Biochemist: The target is a DUF4224 domain-containing protein: MSIVTNEQLVELTGGLTQGAAQKRWIKKALGIDAPRKVDGHPLLTWEQVNREPGTQQRRTAPKWKNAA

The starting binder is a nanobody, numbered sequentially along its chain: QVQLQESGGGLVQAGGSLRLSCAASGRVFSIRQVGWFRQAPGKEREFVATIGLSSGTTYYTDSVKGRFTISRDNAKNTVYLQMNSLKPDDTAVYYCAAVSVPLRNVYSEELYVYWGQGTQVTVSS

Backbone model:
């Protein structure tokens, strides 16, 4: 199990440097509410990053709207 | 660390077809999601289509369903957007975008990290 470093968090999020912003990005992107490390940045593992989203939304799949 | 290059744009008559390509270079093995966005003059950039590179799962905006097909060629590190039955309303700059995580929210452009320069698609009446 390997930890995403603070430098890798900046790269992964496209340049976000603040822990709070990184945490919000991770929640939107991965659906993970990552706890903060001592330095205030999110604790994230590469296993979490690489996990396939199991229940990620199909918000653009309108067939279910029409199945009355 | 990842560069995206779009190609295949141009001028086409309504009802015609066009195939856009997005070639990736650099640390391409880290990429997990690749999508297309477009921006017409005077409008906000909008989601068009996206593909999960591991799952193969595709998503499309409603206005392009049945007309556009997104696909991947792993040997060439390239994603394609096949655009059929083109309409004047499809006129826009088309952008390829990518990110190194499997997205929960695939349609929000702020979550895509790498972007190409854009390629113009013009559909005449």
């Amino acid at each position: 199990m390997s930890i995403v470093t603070n430098e890798q968090l900046v790269e992964l999020t496209g340049g976000l440097t603040q822990g709070a912003a990184q945490k919000r990005w991770i929640k939107k992107a991965l659906g993970i509410d990552a706890p903060r490390k001592v330095d205030g940045h999110p604790l994230l593992t590469w296993e979490q990053v690489n996990r396939e989203p199991g229940t990620q939304q199909r918000r653009t799949a309108p067939k279910w709207k029409n199945a009355a | 660390q990842v560069q995206l290059q779009e190609s295949g744009g141009g001028l086409v008559q309504a009802g015609g077809s066009l195939r856009l390509s997005c070639a990736a270079s650099g640390r391409v093995f880290s990429i997990r999601q690749v999508g297309w966005f477009r921006q017409a003059p005077g409008k906000e950039r909008e989601f068009v289509a996206t593909i999960g590179l591991s799952s193969g799962t595709t998503y499309y905006t409603d206005s392009v369903k049945g007309r556009f097909t997104i696909s991947r060629d792993n040997a060439k590190n390239t994603v394609y957007l096949q655009m059929n039955s083109l309409k004047p309303d499809d006129t826009a700059v088309y952008y390829c975008a990518a990110v190194s995580v499997p997205l929960r929210n695939v349609y929000s452009e702020e979550l895509y990290v790498y972007w190409g320069q854009g390629t113009q698609v013009t559909v005449s009446s």

How does it sit?

Structural biologist: Mostly through CDR3. The binder's V101 packs against target L12, W25, L30 and V49, with V99, L103 and L111 alongside on the helix spanning W25 to L30. In CDR1, R27 forms a salt bridge with target E11. Every structure and outcome here is computed, with no experimental confirmation.

Biochemist: Tell me plainly whether T57->R/R104->V helps or harms binding.

Structural biologist: It helps greatly in the prediction, becoming the best design so far. In CDR3, V104 keeps arginine's backbone hydrogen bond to target A29 and its packing on L30, but trades G31 for P53. A compact hydrophobic group plausibly suits those nonpolar neighbors. In CDR2, T57 only grazes target R58, and R57 finds no steady partner.

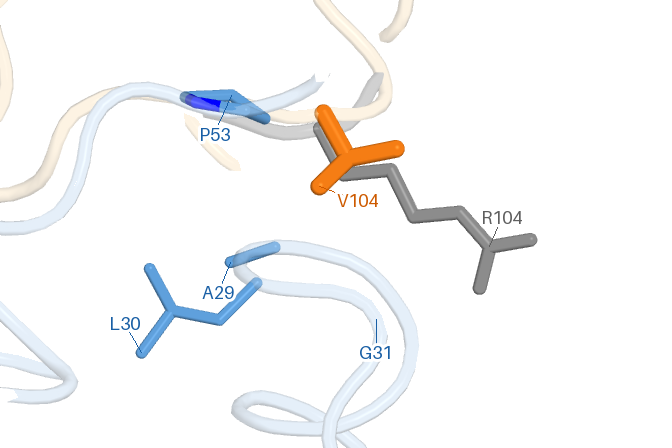
R104->V near target A29, L30, G31 and P53, with the old side chain overlaid in gray, the new one orange and the target blue. The close-ups each come from a single predicted structure, whose polar contacts are dashed; the text counts only contacts that most of the models share.

Biochemist: What happens if we revert with R57->T?

Structural biologist: Predicted binding is roughly unchanged. Neither residue holds a steady contact, so the earlier gain traces to V104. We keep R57.

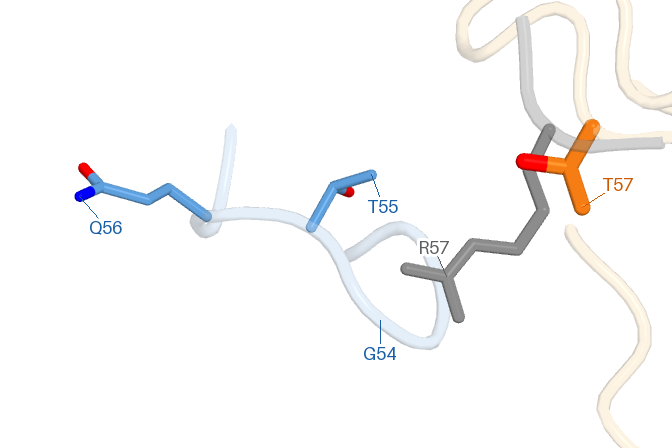
R57->T near target G54, T55 and Q56.

Biochemist: True or false: against the best design so far, V104->A/L111->K changes binding very little.

Structural biologist: False; predicted binding deteriorates sharply, with no reliable pose. Alanine offers less surface to target L30 and P53, while lysine puts a charge where leucine packs against W25, K28 and A29. Either could be responsible.

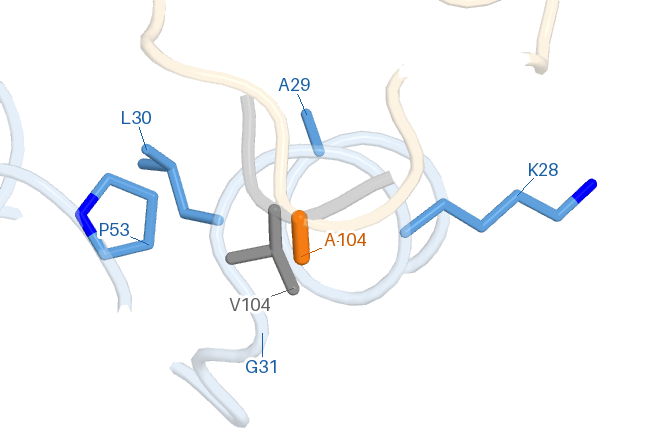
V104->A overlaid on the earlier pose, near target A29, L30 and P53.

Biochemist: Does L103->I help or harm?

Structural biologist: It harms predicted binding badly. Isoleucine still packs on target A29, but neighboring V104 loses P53. Branching closer to the backbone may disturb the loop's shape.

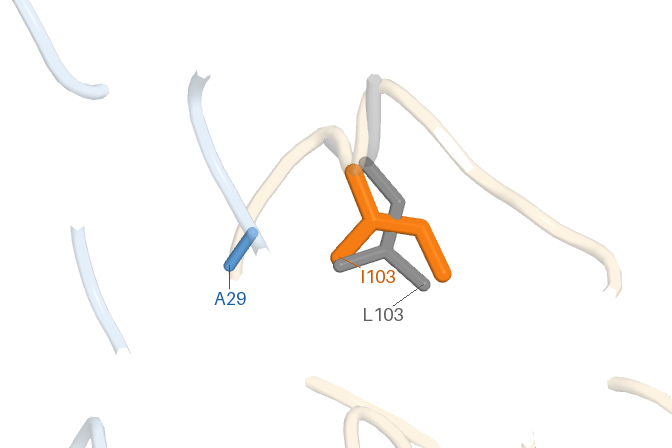
L103->I beside target A29.

Biochemist: What happens with E110->D, in CDR3?

Structural biologist: Nothing much, by the prediction. Glutamate brushes target W25 and K28, whereas aspartate forms a salt bridge with K28. That bridge may gain little over contact with water, and E110 stays.

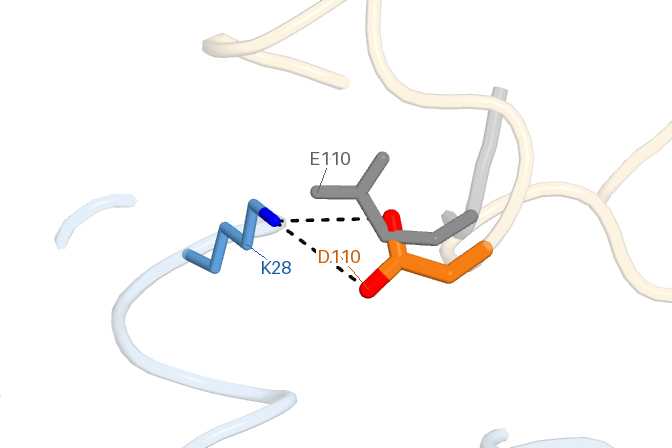
E110->D beside target K28.

Biochemist: True or false: S55->G/L111->W makes little difference.

Structural biologist: False; modelled binding weakens. Glycine gives up CDR2's light touch on target E52. Tryptophan keeps leucine's partners, but the pose shifts: binder F29 gains target Q8, E11 and L12, while V99 loses W25 and V104 loses P53. The bulky ring may displace CDR3, though the edits aren't separated.

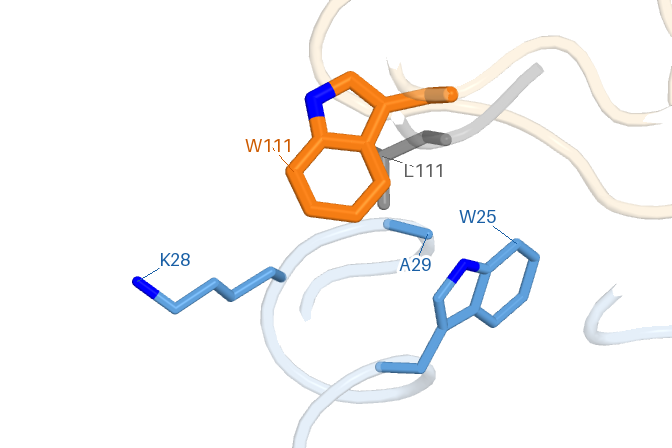
L111->W against target W25, K28 and A29.

Biochemist: Is G26->S/E110->Y a help or a harm?

Structural biologist: A predicted harm. Position 26, in CDR1, has no steady contact either way, and tyrosine merely grazes target W25. The pose moves, and binder R32 gains a hydrogen bond to target V49's backbone, but the R27 salt bridge to target E11 breaks, which may explain the loss.

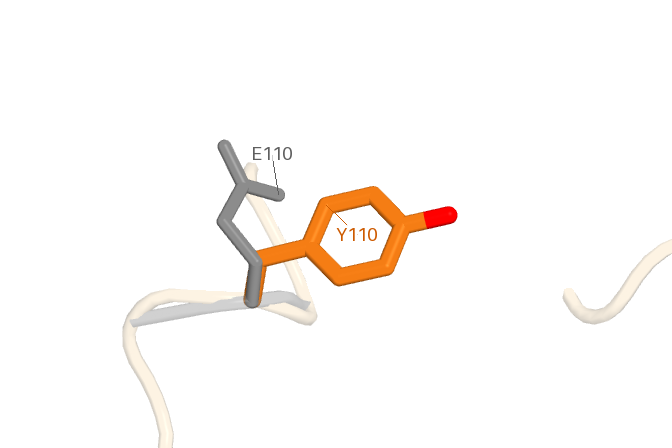
E110->Y, with the old binder overlaid on the new pose and no target residue near enough to draw.

Biochemist: What if we go with L103->F/L111->F?

Structural biologist: Binding is predicted to get much weaker, and no convincing pose emerges. Both leucines lie against the target helix around A29. Rigid rings may fit there poorly despite being hydrophobic, though either edit could dominate.

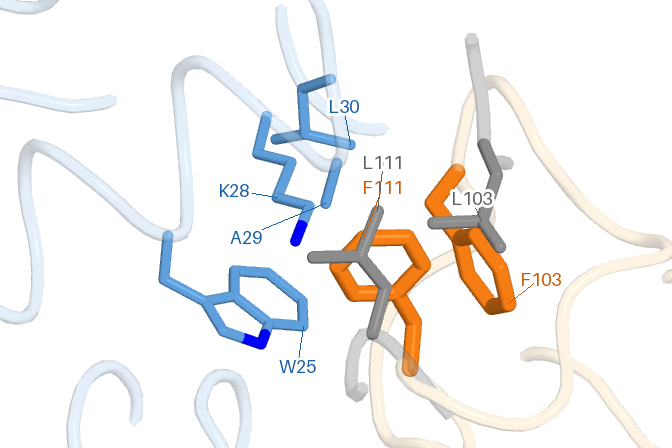
L103->F/L111->F near target W25, K28, A29 and L30.

Biochemist: True or false: L53->I/P102->Q barely changes binding.

Structural biologist: True, as modelled. In CDR2, isoleucine packs on target W64 as leucine does. In CDR3, glutamine retains proline's contact with target P53 but drops E52. Proline seems dispensable, but neither edit is kept.

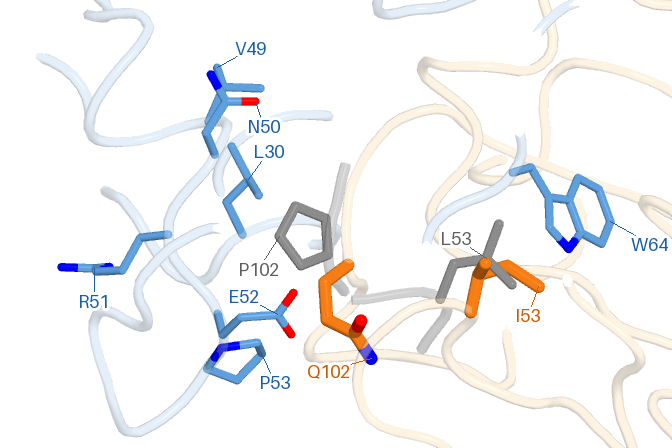
L53->I/P102->Q near target E52, P53 and W64.

Biochemist: Tell me whether L103->M/V104->W helps or harms.

Structural biologist: It harms severely in the prediction, leaving no trustworthy pose. Methionine is more flexible than the leucine on target A29, and tryptophan may crowd valine's place by L30 and P53. The blame can't be divided.

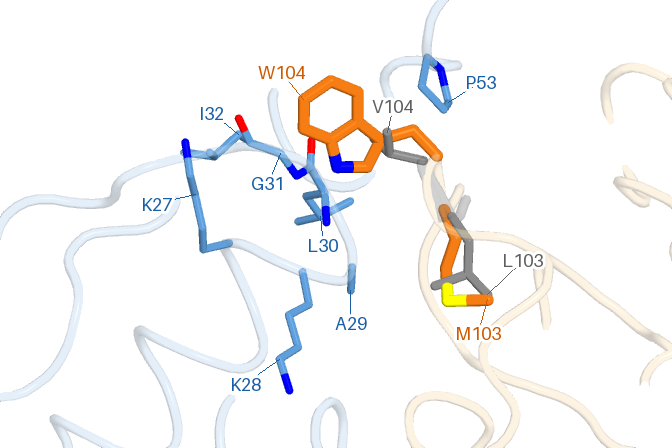
L103->M/V104->W overlaid on the earlier pose, near target A29, L30 and P53.

Biochemist: What happens with S100->D/L111->I?

Structural biologist: Predicted binding falls steeply, and the pose is uncertain. Serine sits lightly against target L12 and V49, probably a poor place for a charge. Isoleucine could also spoil leucine's fit against W25, K28 and A29.

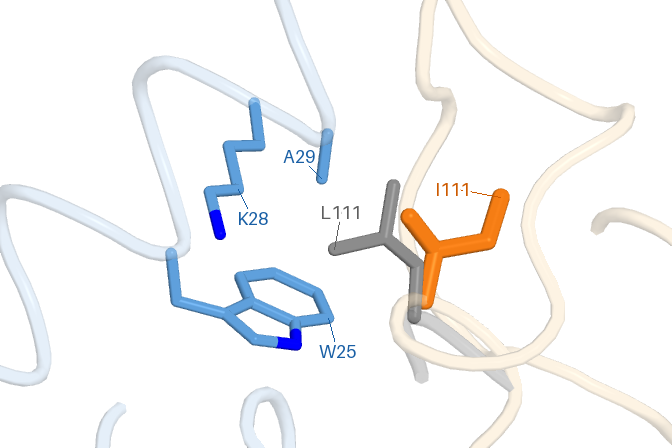
L111->I overlaid on the earlier pose, near target W25, K28 and A29.

Biochemist: True or false: I31->L/V99->I has little effect.

Structural biologist: False; computed binding deteriorates greatly, with no dependable pose. I31 in CDR1 packs on target W64, and V99 on W25. Both edits preserve hydrophobicity, so shape probably matters at one site or both.

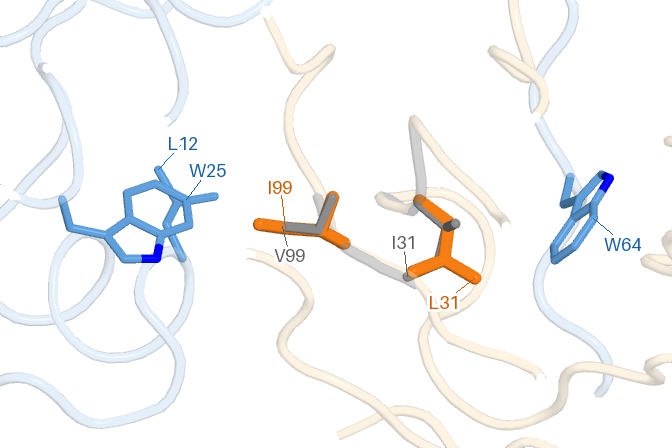
I31->L/V99->I overlaid on the earlier pose, near target L12, W25 and W64.

Biochemist: Does S54->G/Y114->A help or harm?

Structural biologist: It harms predicted binding. Light contacts vanish, from S54 in CDR2 to target E52, A61 and P62, and from Y114 in CDR3 to E11. Binder P102 also loses E52, and V104 loses P53, suggesting that one or both original residues support the loops.

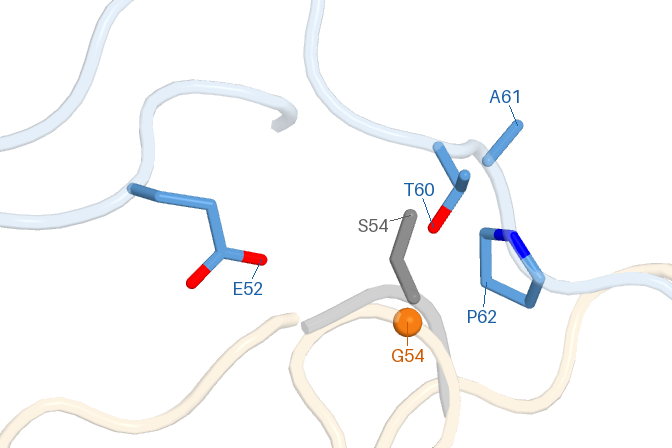
S54->G near target E52, T60, A61 and P62.

Biochemist: What happens with G52->Y, in CDR2?

Structural biologist: Predicted binding improves, making this the best design so far. Glycine has no steady contact, whereas tyrosine packs on target E52 and P53, and aromatic rings often sit well against proline. Binder V28 and F29 also gain backbone hydrogen bonds with target N66, and R32 packs on P62.

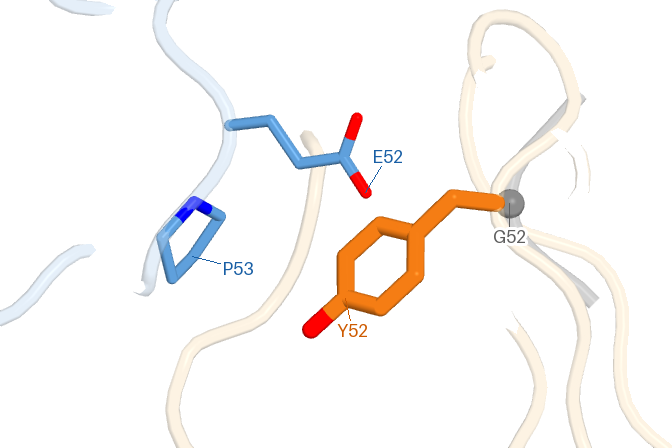
G52->Y against target E52 and P53.

Biochemist: True or false: P102->N changes little.

Structural biologist: False; modelled binding improves, and we carry it forward. Proline packs on target V49, E52 and P53. Asparagine keeps E52 and hydrogen-bonds to the backbone of V49, N50 and R51, where a helix ends. Its short amide probably satisfies exposed backbone groups there, which glutamine doesn't do in the earlier mutant. Binder R32 moves from target P62 to V49.

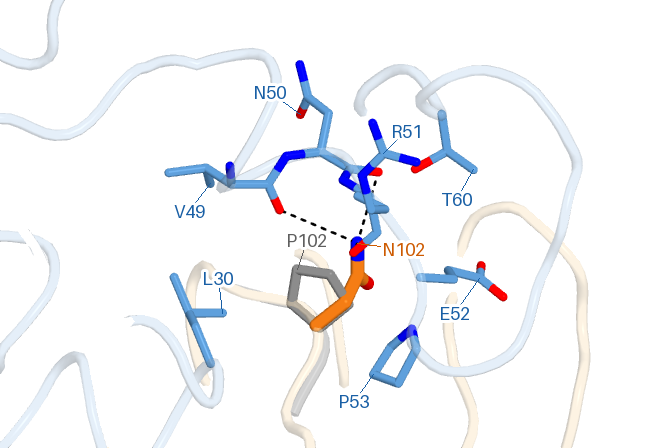
P102->N near target V49, N50, R51, E52 and P53.

Biochemist: Does V104->I help or harm?

Structural biologist: Neither, really, in the prediction. Isoleucine keeps the backbone bond to target A29 and the packing on L30 and P53. The extra carbon apparently fits without adding much, so valine stays.

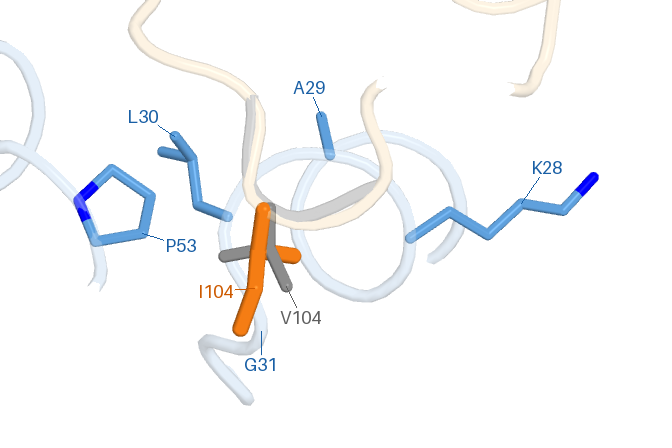
V104->I near target A29, L30 and P53.

Biochemist: What happens with V28->D, in CDR1?

Structural biologist: Predicted binding is about level, and we keep valine. Aspartate loses its packing on target W64 and backbone bond to N66, and binder A24 and F29 also let go of that tail. These contacts seem to contribute little.

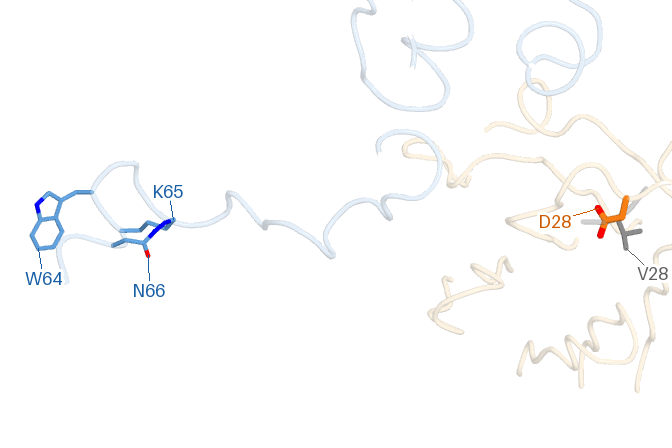
V28->D near target W64, K65 and N66.

Biochemist: True or false: Y52->A makes little difference.

Structural biologist: False; predicted binding weakens. Alanine only brushes target E52 and misses P53, while binder A24 and V28 lose their tail contacts. Since V28->D sheds those without penalty, the missing ring is the likelier cause.

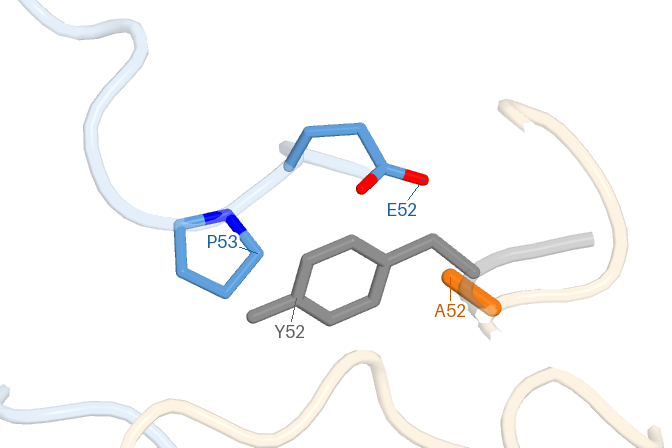
Y52->A beside target E52 and P53.

Biochemist: Is G26->L/S30->E a help or a harm?

Structural biologist: Neither, as modelled, so it isn't kept. Faint CDR1 contacts disappear, from G26 to target N66 and A67 and from S30 to E11. The pose shifts, and A24 and V28 release the tail, while binder F29 settles on target Q8, E11 and L12, perhaps compensating.

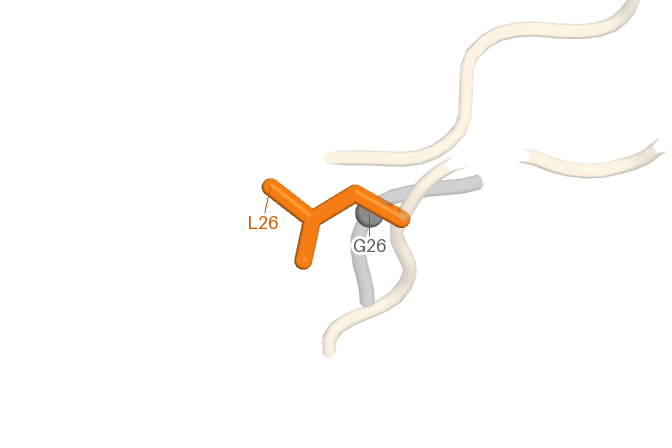
G26->L, with the old binder overlaid on the new pose and no target residue near enough to draw.

Biochemist: Which design is best overall?

Structural biologist: The one carrying G52->Y/T57->R/P102->N/R104->V, predicted to bind far better than the start, with a confidently modelled interface: QVQLQESGGGLVQAGGSLRLSCAASGRVFSIRQVGWFRQAPGKEREFVATIYLSSGRTYYTDSVKGRFTISRDNAKNTVYLQMNSLKPDDTAVYYCAAVSVNLVNVYSEELYVYWGQGTQVTVSS

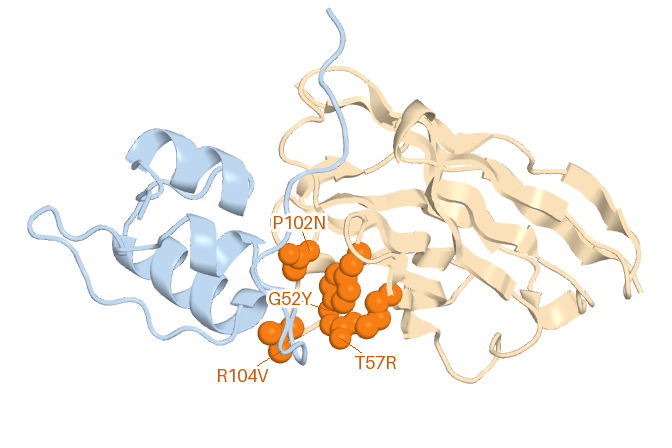
The final complex, with the target pale blue, the binder pale orange and side chains changed from the start as orange spheres.

Biochemist: So what does this target want?

Structural biologist: The predictions favor a closely fitted hydrophobic CDR3 against target L12, W25, A29, L30 and V49. That means leucine at binder position 103 and valine or isoleucine at 104, with V99, V101 and L111 retained, although those are never edited alone. They also favor asparagine at 102 for the target backbone from V49 to R51, and tyrosine at 52 against target E52 and P53.

The R27 salt bridge to target E11 looks worth preserving. Binder R57 ends up bridging to target E52, but its value in that pose is untested, and contacts from binder V28 to the tail appear optional. Avoid isoleucine at 103 and a tiny side chain at 52. The paired edits also caution against charge at 100 or 111, and bulky rings at 103, 104 or 111.